# Reshaping an antibody against a sigma 54 DNA-binding domain

Our antibody Fv covered a surface of helices and an intervening loop, where lysines, an arginine and glutamates lay beside hydrophobic side chains. The target was an RNA polymerase sigma factor 54 DNA-binding domain-containing protein from Gammaproteobacteria. Every structure and outcome here came from computation, with no experiment behind it.

The target sequence: MFFSSKVRTLGGGNCSSIVIKSFIKKIINTENHDKPFSDIQISSILNKQGLKVARRTVAKYREEMGFLSSSMRKKNYKLTFKGN

The starting antibody: VH: EVQLVESGGGLVQPGGSLRLSCAASGFTFSDYYMSWVRQAPGKGLEWVANIYSDGSSTYYLDSLKGRFTISRDNAKNSLYLQMNSLRAEDTAVYYCARGFDNYGRRAQPWGQGTLVTVSS VL: DIQMTQSPSSLSASVGDRVTITCRASQGIIDELAWYQQKPGKAPKLLLYAASILGSGVPSRFSGSGSGTDFTLTISSLQPEDFATYYCQQRFSAPYTFGQGTKVEIK

Predicted structure:
């Protein structure tokens, strides 16, 4: 299953935007809940994979997809674990 | 409890101006992007503008750019829409909406809306 | 801009019916689609986001599917409180366009 990694196979949208958002979502969904990745760390991970993206763009895409800042994610992970 | 309350709507003549406000409470306002969405009477929903948590990154519906300005004051937990050079087609209920939360709340709060009527 | 087309524009149904509403994007949006319910005189209420994830407090009779360009909202057994107008919205890129709406009425 790799149609999501083929940027031009989805029939629309900005190719780098599709790929970058998909990776940001994957990184956050699999992050260590004790040490969530900051926006600069996510940017660094993406740049190492050849996806040139600024921290500010990571932050905007993260907000669009409904993910909070790393500090707020860390707090929310603790509440979900402890409260139930 | 999360609340969004719009205000500042009313009757205005074509060419006039209004400033809408949205007061937020019950969440950390500065963590979320905010939106304005409008609905003309009897019509569907139309996205107007977004402002991101940094307070300076903005997007607008192309036809409104230059007439409408979205802004926020994170210290006052408030979102604004400055509307200039109003036209009859701007008549609508204007809603503010918070960006949605993927975590335990899985919600997107909306305000009740404020009516703007642009008529001679 | 990404155009969102809902089908049908309106429908009549009875309590207990299975209702299906479709939404098509003019270009790929992955799963960045939300569904809203709106009753007269009220603000829209989020039903689903990311195409298939239920919002908080939304009954399990609502479900969503799809990815790419073709998306579906299903109400498995229509209830009296479900008579409303339903909107899809793509949240992939600005402008974050809505579909034109689908009005679900009592038969």
């Amino acid at each position: 299953m790799f149609f999501s990694s083929k940027v031009r196979t989805l029939g629309g949208g900005n190719c780098s935007s599709i790929v970058i958002k998909s990776f940001i979502k994957k990184i956050i969904n699999t992050e260590n809940h004790d040490k969530p990745f900051s926006d600069i760390q996510i940017s660094s991970i993406l740049n190492k994979q050849g996806l040139k993206v600024a921290r500010r763009t990571v932050a905007k895409y993260r907000e669009e997809m409904g993910f909070l800042s790393s500090s707020m994610r860390k707090k929310n992970y603790k509440l979900t674990f402890k409260g139930n | 409890e999360v609340q969004l309350v719009e205000s500042g709507g009313g009757l205005v003549q074509p060419g006039g101006s209004l400033r809408l406000s949205c007061a937020a409470s019950g969440f950390t306002f500065s963590d979320y992007y905010m939106s304005w969405v409008r609905q003309a009477p009897g019509k569907g929903l139309e996205w107007v503008a977004n402002i991101y948590s940094d307070g300076s990154s903005t997007y607008y519906l192309d036809s409104l750019k230059g007439r409408f300005t979205i802004s926020r004051d994170n210290a006052k937990n408030s979102l604004y829409l400055q509307m200039n050079s109003l036209r009859a087609e701007d008549t609508a209920v204007y809603y503010c909406a918070r960006g949605f939360d993927n975590y335990g709340r899985r919600a997107q709060p909306w305000g009740q809306g404020t009516l703007v009527t642009v008529s001679s | 801009d990404i155009q969102m087309t809902q089908s049908p524009s309106s429908l009549s149904a009875s309590v207990g019916d299975r209702v299906t509403i479709t939404c098509r994007a003019s270009q790929g949006i992955i799963d960045e689609l939300a569904w809203y319910q709106q009753k007269p005189g009220k603000a829209p209420k989020l039903l689903l986001y990311a195409a298939s994830i239920l919002g908080s407090g939304v009954p399990s009779r609502f479900s969503g599917s799809g990815s790419g360009t073709d998306f579906t909202l299903t109400i498995s057994s229509l209830q009296p409180e479900d008579f409303a107008t339903y909107y899809c919205q793509q949240r992939f890129s600005a402008p974050y366009t809505f579909g034109q709406g689908t009005k679900v009425e009592i038969k």

Numbering ran sequentially along each chain. Antibody residues are marked heavy or light, and unmarked ones belong to the target. Each mutant was built on, and compared with, the best design so far: the reference.

## Heavy serine 56 to glycine, heavy aspartate 101 to leucine

We began with heavy Ser56, in CDR-H2, which hydrogen-bonded to Arg56, and heavy Asp101, in CDR-H3, which grazed Gly66 and Leu68. Predicted affinity rose, and this mutant became the reference. The glycine gave up the bond, but the new leucine packed against Leu68, plausibly a better neighbor for that hydrophobic residue than a carboxylate.

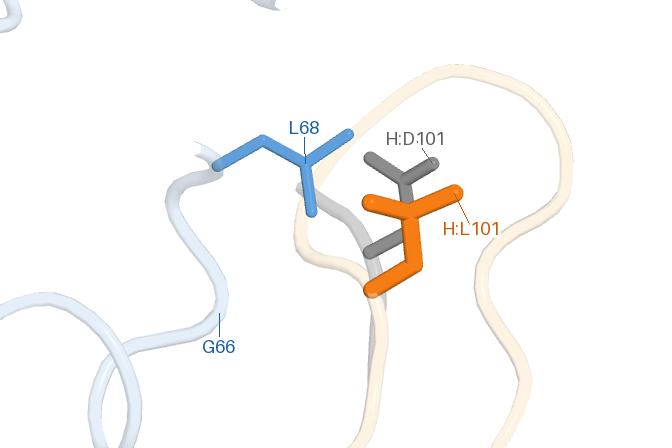
Heavy aspartate 101 to leucine near Gly66 and Leu68, with the old side chain gray, the new orange and target residues blue. These views use one predicted model apiece and draw its polar contacts as dashes; the text follows the consensus of the predictions, so the two can differ.

## Heavy tyrosine 52 to asparagine, light glutamine 27 to asparagine

Heavy Tyr52 lay against Lys60, Glu63 and Glu64, hydrogen-bonding to the last, while light Gln27 brushed Asn14. The modelled interface deteriorated sharply, and no reliable pose emerged. Losing the well-connected ring was the likelier cause.

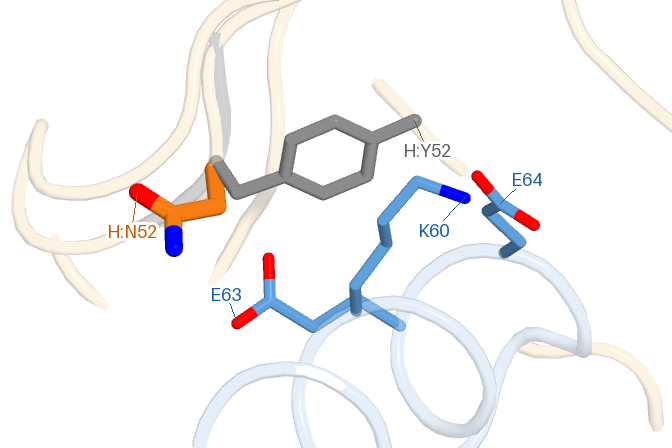
Heavy tyrosine 52 to asparagine, overlaid on the earlier pose, with Lys60, Glu63 and Glu64.

## Heavy glycine 56 to serine, heavy asparagine 102 to aspartate

Heavy Gly56 hardly reached Arg56. Heavy Asn102 bonded to the backbones of Met65 and Gly66 and packed against Gly66 and Phe67. This mutant was far inferior by the score and could not be placed confidently. Aspartate lacks asparagine's hydrogen-donating amide, which may have mattered beside backbone carbonyls.

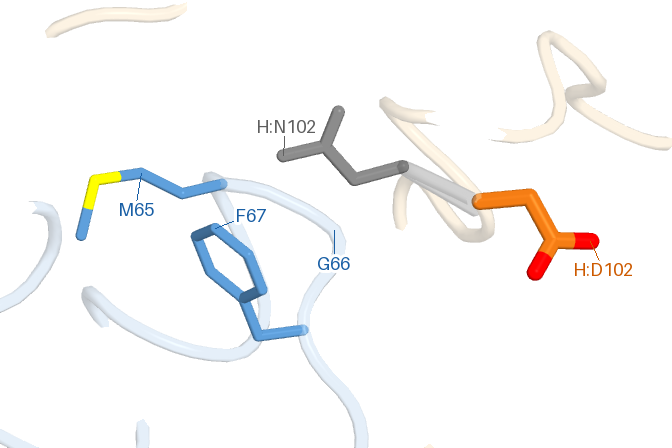
Heavy asparagine 102 to aspartate, overlaid on the earlier pose, with Met65, Gly66 and Phe67.

## Heavy tyrosine 103 to tryptophan, light phenylalanine 92 to glutamine

Heavy Tyr103 rested on Phe67 and Asn76. Light Phe92, in CDR-L3, touched Ile18 and Lys21, bonding to the lysine through its backbone. Predicted binding improved, and we carried both replacements forward. In a shifted pose, the tryptophan kept Asn76, while the glutamine kept Ile18 and the backbone bond and added a hydrogen bond to Ser17. Light Arg91's backbone also engaged Lys21. These polar gains perhaps outweighed lost contacts with Met65 and a lost salt bridge to Lys21.

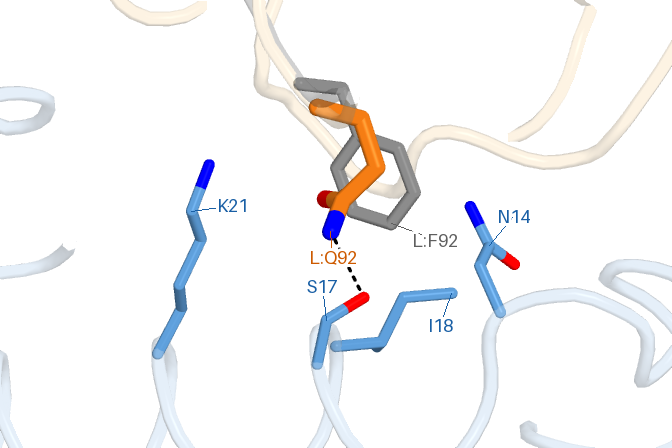
Light phenylalanine 92 to glutamine, with Asn14, Ser17, Ile18 and Lys21.

## Light aspartate 31 to isoleucine, light tyrosine 96 to asparagine

Light Asp31, in CDR-L1, formed a salt bridge with Lys25, and light Tyr96 packed against and hydrogen-bonded to Glu64. Predicted affinity fell steeply, leaving no trustworthy pose. Isoleucine could not pair with a charge, and asparagine was probably too short to reach Glu64.

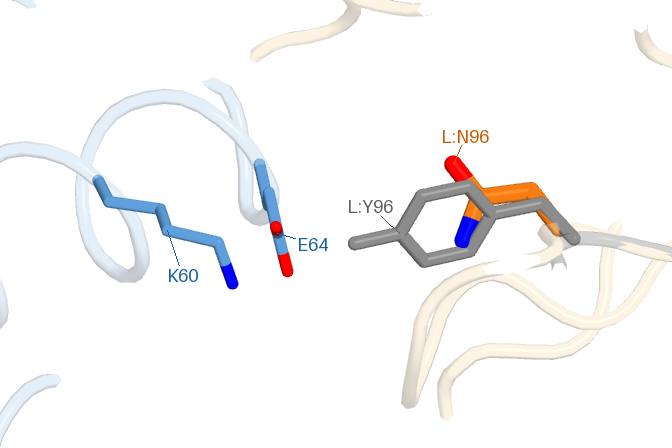
Light tyrosine 96 to asparagine, overlaid on the earlier pose, with Lys60 and Glu64.

## Heavy glycine 56 to serine, light aspartate 31 to tyrosine

Here we returned to the faint Arg56 contact and the Lys25 salt bridge. The pair was predicted to weaken binding greatly, and the pose was again uncertain. Removing the charge facing Lys25 was a plausible cause, though the serine could have contributed.

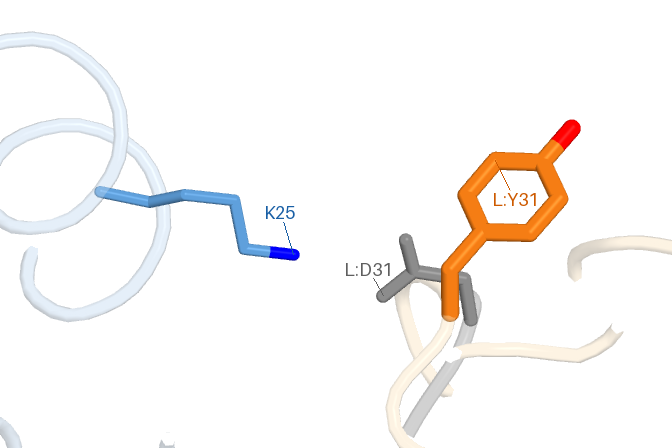
Light aspartate 31 to tyrosine, overlaid on the earlier pose, with Lys25.

## Heavy tyrosine 33 to tryptophan, heavy glycine 56 to serine

Heavy Tyr33, in CDR-H1, lay across Glu63 and Glu64, its backbone bonding to Glu63; heavy Gly56 sat near Arg56. Predicted binding was severely reduced, with no dependable placement. Tryptophan may have fitted poorly. Notice, though, that every mutant restoring this serine had fared badly, so the blame stayed unresolved.

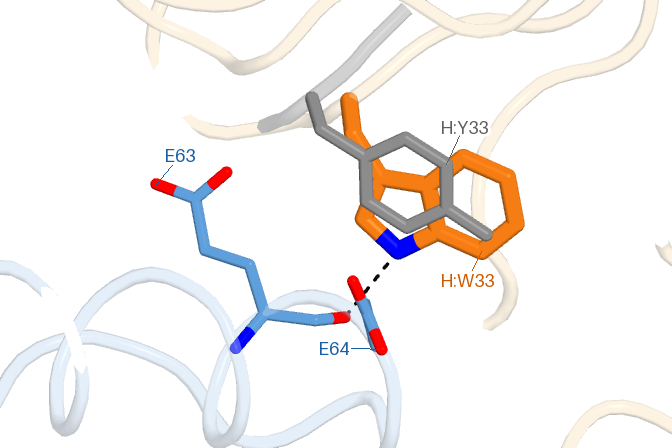
Heavy tyrosine 33 to tryptophan, with Glu63 and Glu64.

## Heavy tyrosine 52 to phenylalanine, heavy tryptophan 103 to tyrosine

Heavy Tyr52 offered Glu64 both ring and hydroxyl, and heavy Trp103 leaned on Asn76. The mutant was inferior by the score. The pose moved, and the restored tyrosine reached Phe67, Leu68 and Arg73 as well. Phenylalanine preserved the packing but lost the Glu64 bond, suggesting that the hydroxyl mattered more than added contacts elsewhere.

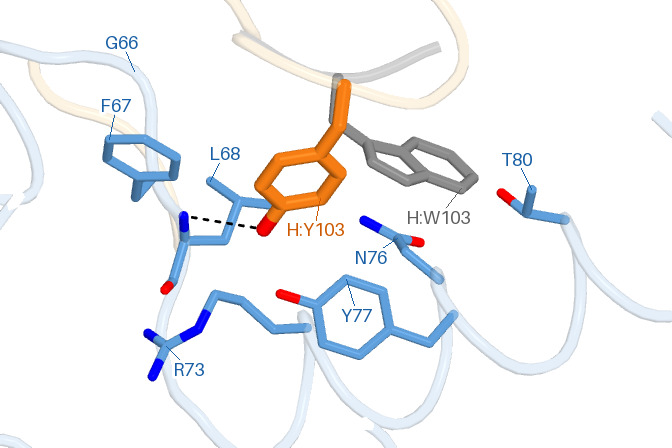
Heavy tryptophan 103 to tyrosine, with target residues including Phe67, Leu68, Arg73 and Asn76.

## Heavy aspartate 31 to glutamate, light isoleucine 30 to leucine

Heavy Asp31 only skimmed Leu68 and Met72, while light Ile30 packed against Ile18. The modelled interface improved, giving us a new reference. The leucine held Ile18, and the glutamate bonded to Ser69's side chain and backbone and packed against Met72. Its extra methylene probably supplied the necessary reach.

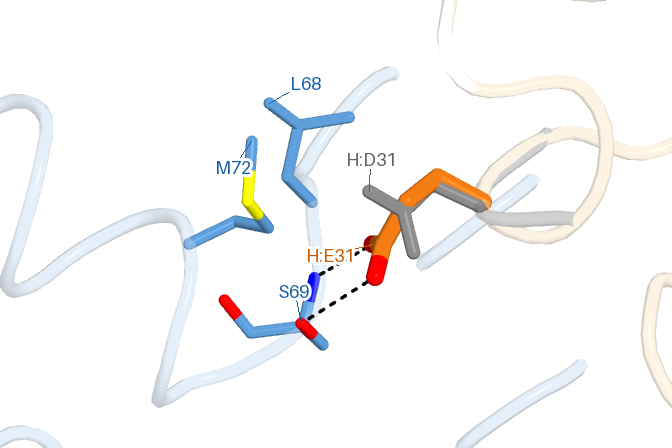
Heavy aspartate 31 to glutamate, with Leu68, Ser69 and Met72.

## Heavy tyrosine 33 to alanine, heavy serine 57 to asparagine

Heavy Tyr33 covered the glutamate pair, and heavy Ser57 now hydrogen-bonded to Arg56. Predicted affinity dropped a long way. Alanine scarcely met Glu63, and asparagine touched Arg56 without bonding. Stripping away the ring probably left a gap.

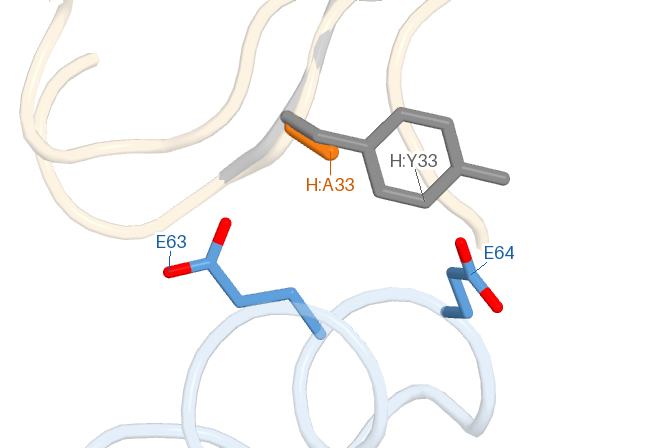
Heavy tyrosine 33 to alanine, with Glu63 and Glu64.

## Heavy leucine 101 to isoleucine, light tyrosine 96 to glycine

Heavy Leu101 sat against Leu68, and light Tyr96 bonded to Glu64. This combination was predicted to weaken binding substantially. Isoleucine still met Leu68, whereas glycine made no lasting contact, pointing toward the missing tyrosine.

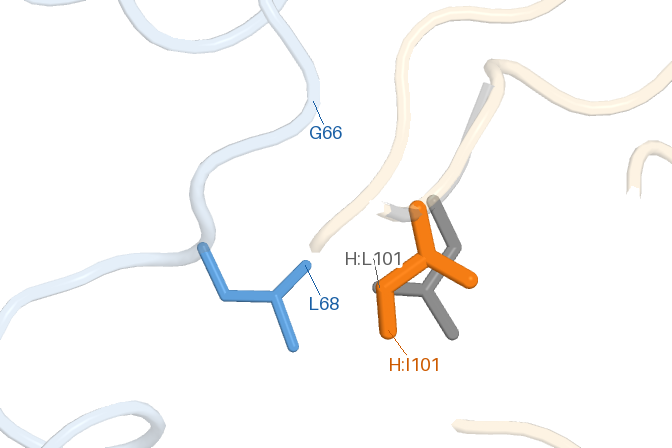
Heavy leucine 101 to isoleucine, with Gly66 and Leu68.

## Heavy threonine 58 to lysine, heavy alanine 107 to serine

Neither original residue, in CDR-H2 and CDR-H3 respectively, touched the target consistently. Predicted binding was essentially unchanged, and the reference stayed. The new side chains made no stable contact either, presumably explaining the indifference.

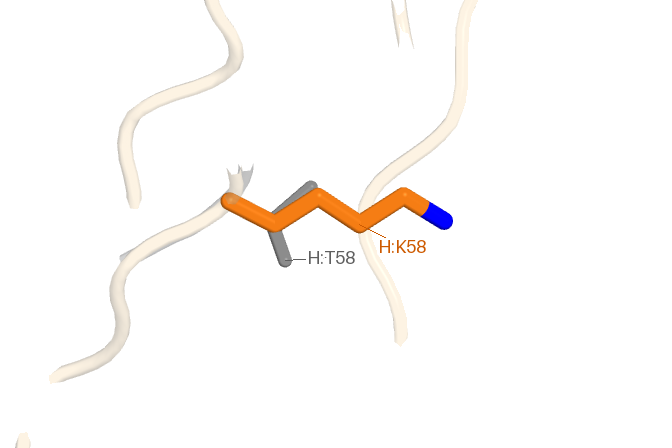
Heavy threonine 58 to lysine, with no target residue close enough to draw.

## Heavy glutamate 31 to aspartate, heavy tyrosine 33 to arginine

Heavy Glu31 held Ser69 and Met72, and heavy Tyr33 spanned Glu63 and Glu64. The modelled interface deteriorated badly. The shorter aspartate lost Ser69. You might expect arginine to pair with the glutamates, but it hardly touched them, so opposite charge was apparently no substitute for fit.

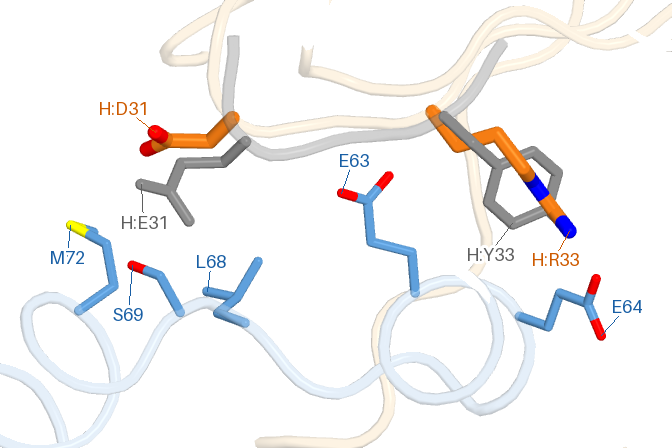
Heavy glutamate 31 to aspartate and tyrosine 33 to arginine, with Glu63, Glu64, Leu68, Ser69 and Met72.

## Light leucine 30 to glutamate, light glutamine 92 to arginine

Both original residues packed against Ile18, and light Gln92's backbone bonded to Lys21. Predicted affinity fell. Ile18 remained covered, but the backbones of light residues 91 and 92 released Lys21. Arginine may have been repelled by that lysine, and charges probably suited Ile18 poorly.

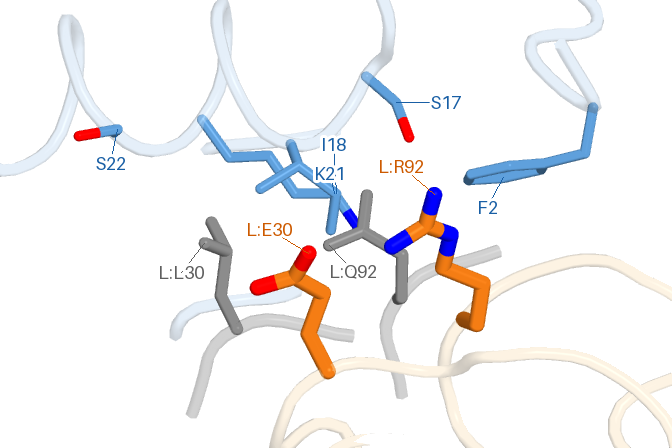
Light leucine 30 to glutamate and glutamine 92 to arginine, with target residues including Ile18 and Lys21.

## Heavy tyrosine 32 to glutamate, heavy tyrosine 59 to histidine

These rings rested on Leu68 and Lys60, respectively. By the score, the mutant was markedly inferior. Both packing contacts faded, the pose shifted, and bonds to Ser69, Glu63 and Lys21 were lost elsewhere. The tyrosines may have braced the whole arrangement.

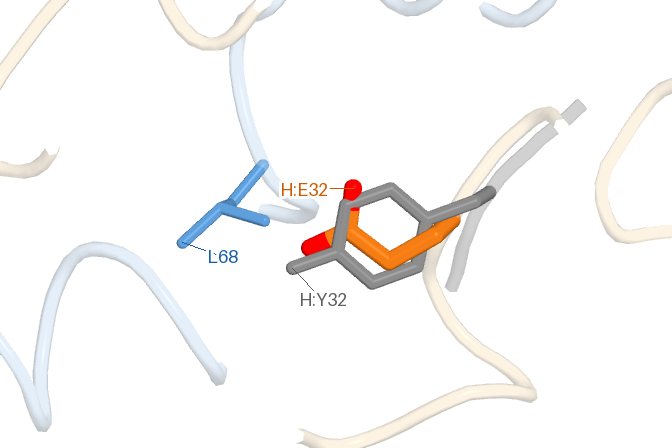
Heavy tyrosine 32 to glutamate, with Leu68.

## Heavy phenylalanine 100 to leucine, heavy asparagine 102 to glycine

Heavy Phe100 lightly touched Glu63 and Gly66, while heavy Asn102 packed against Gly66 and bonded to it backbone to backbone. Predicted binding was greatly reduced. The leucine remained peripheral; the glycine kept the bond but lost the packing, and heavy Tyr32 left Leu68. These modest changes did not fully explain the drop, though CDR-H3 may have loosened.

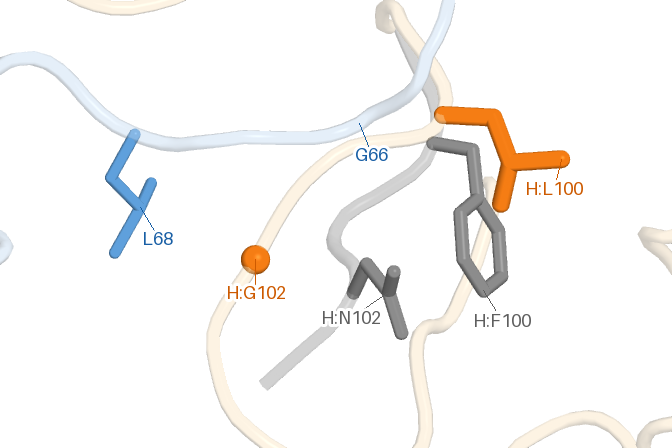
Heavy phenylalanine 100 to leucine and asparagine 102 to glycine, the old binder overlaid on the new pose, with Gly66 and Leu68.

## Heavy serine 57 to aspartate, light tyrosine 96 to phenylalanine

Both original hydroxyls made hydrogen bonds, heavy Ser57 to Arg56 and light Tyr96 to Glu64. Predicted affinity fell sharply. The aspartate gained a salt bridge with Arg56, but phenylalanine only packed against Glu64, and heavy Tyr33 lost its Glu63 bond. The new charge pair seemingly could not compensate.

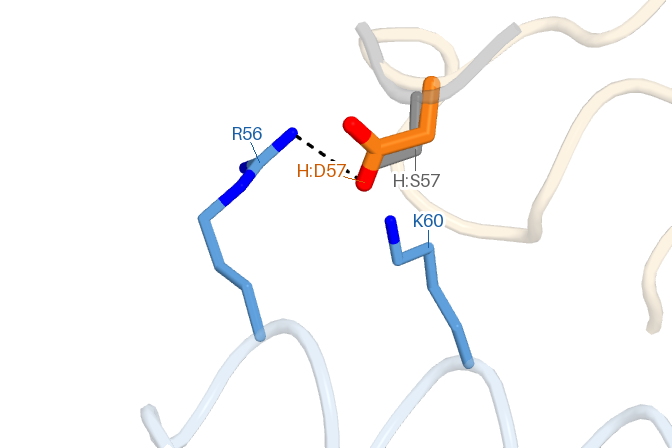
Heavy serine 57 to aspartate, with Arg56 and Lys60.

## Heavy tyrosine 33 to asparagine, light tyrosine 96 to arginine

Heavy Tyr33 packed over both glutamates, and light Tyr96 bonded to Glu64. The modelled interface deteriorated severely. Asparagine bonded to Glu63's backbone without the packing, and arginine scarcely reached Glu64. Again, flexible polar groups seemed poor substitutes for these rings.

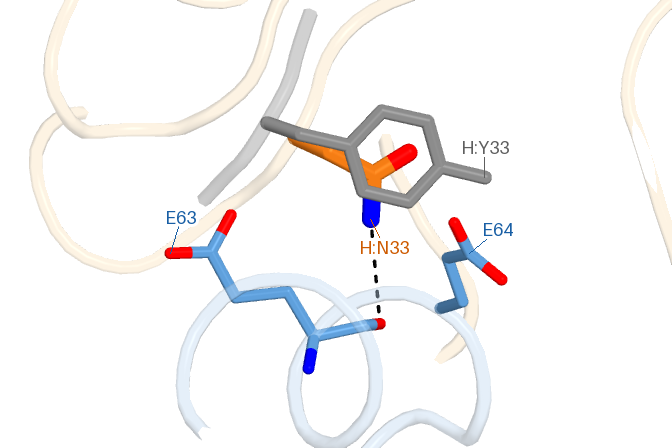
Heavy tyrosine 33 to asparagine, with Glu63 and Glu64.

## The resulting design and the target's preferences

The best design carried heavy Glu31, Gly56, Leu101 and Trp103 with light Leu30 and Gln92. It was far superior to the start by the score, with a confidently predicted interface.

Its sequence: VH: EVQLVESGGGLVQPGGSLRLSCAASGFTFSEYYMSWVRQAPGKGLEWVANIYSDGGSTYYLDSLKGRFTISRDNAKNSLYLQMNSLRAEDTAVYYCARGFLNWGRRAQPWGQGTLVTVSS VL: DIQMTQSPSSLSASVGDRVTITCRASQGILDELAWYQQKPGKAPKLLLYAASILGSGVPSRFSGSGSGTDFTLTISSLQPEDFATYYCQQRQSAPYTFGQGTKVEIK

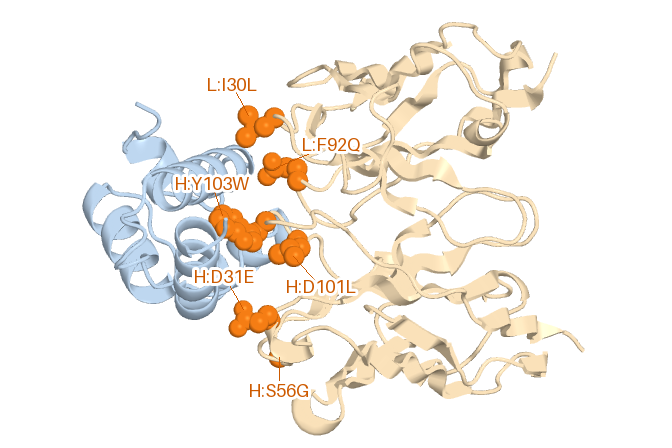
The whole complex, target pale blue and antibody pale orange, with side chains differing from the start as orange spheres.

So what did this target want? Replacements always came in pairs, so individual roles remained inferences. The predictions favored tyrosines at heavy 33, heavy 52 and light 96 around Glu63 and Glu64, with the latter two donating hydrogen bonds. They favored hydrophobic cover for Leu68 from heavy Tyr32 and Leu101, heavy Tyr59 against Lys60, heavy Asn102 against Gly66, and a glutamate at heavy 31 long enough to reach Ser69. The best model also placed heavy Trp103 on Asn76, aspartates at heavy 54 and light 31 opposite Arg56 and Lys25, and uncharged light residues 30 and 92 beside Ile18.

The predictions disfavored removing those tyrosine rings or hydroxyls, placing charges against Leu68 or Ile18, and substituting arginine for tyrosine simply because a glutamate lay nearby.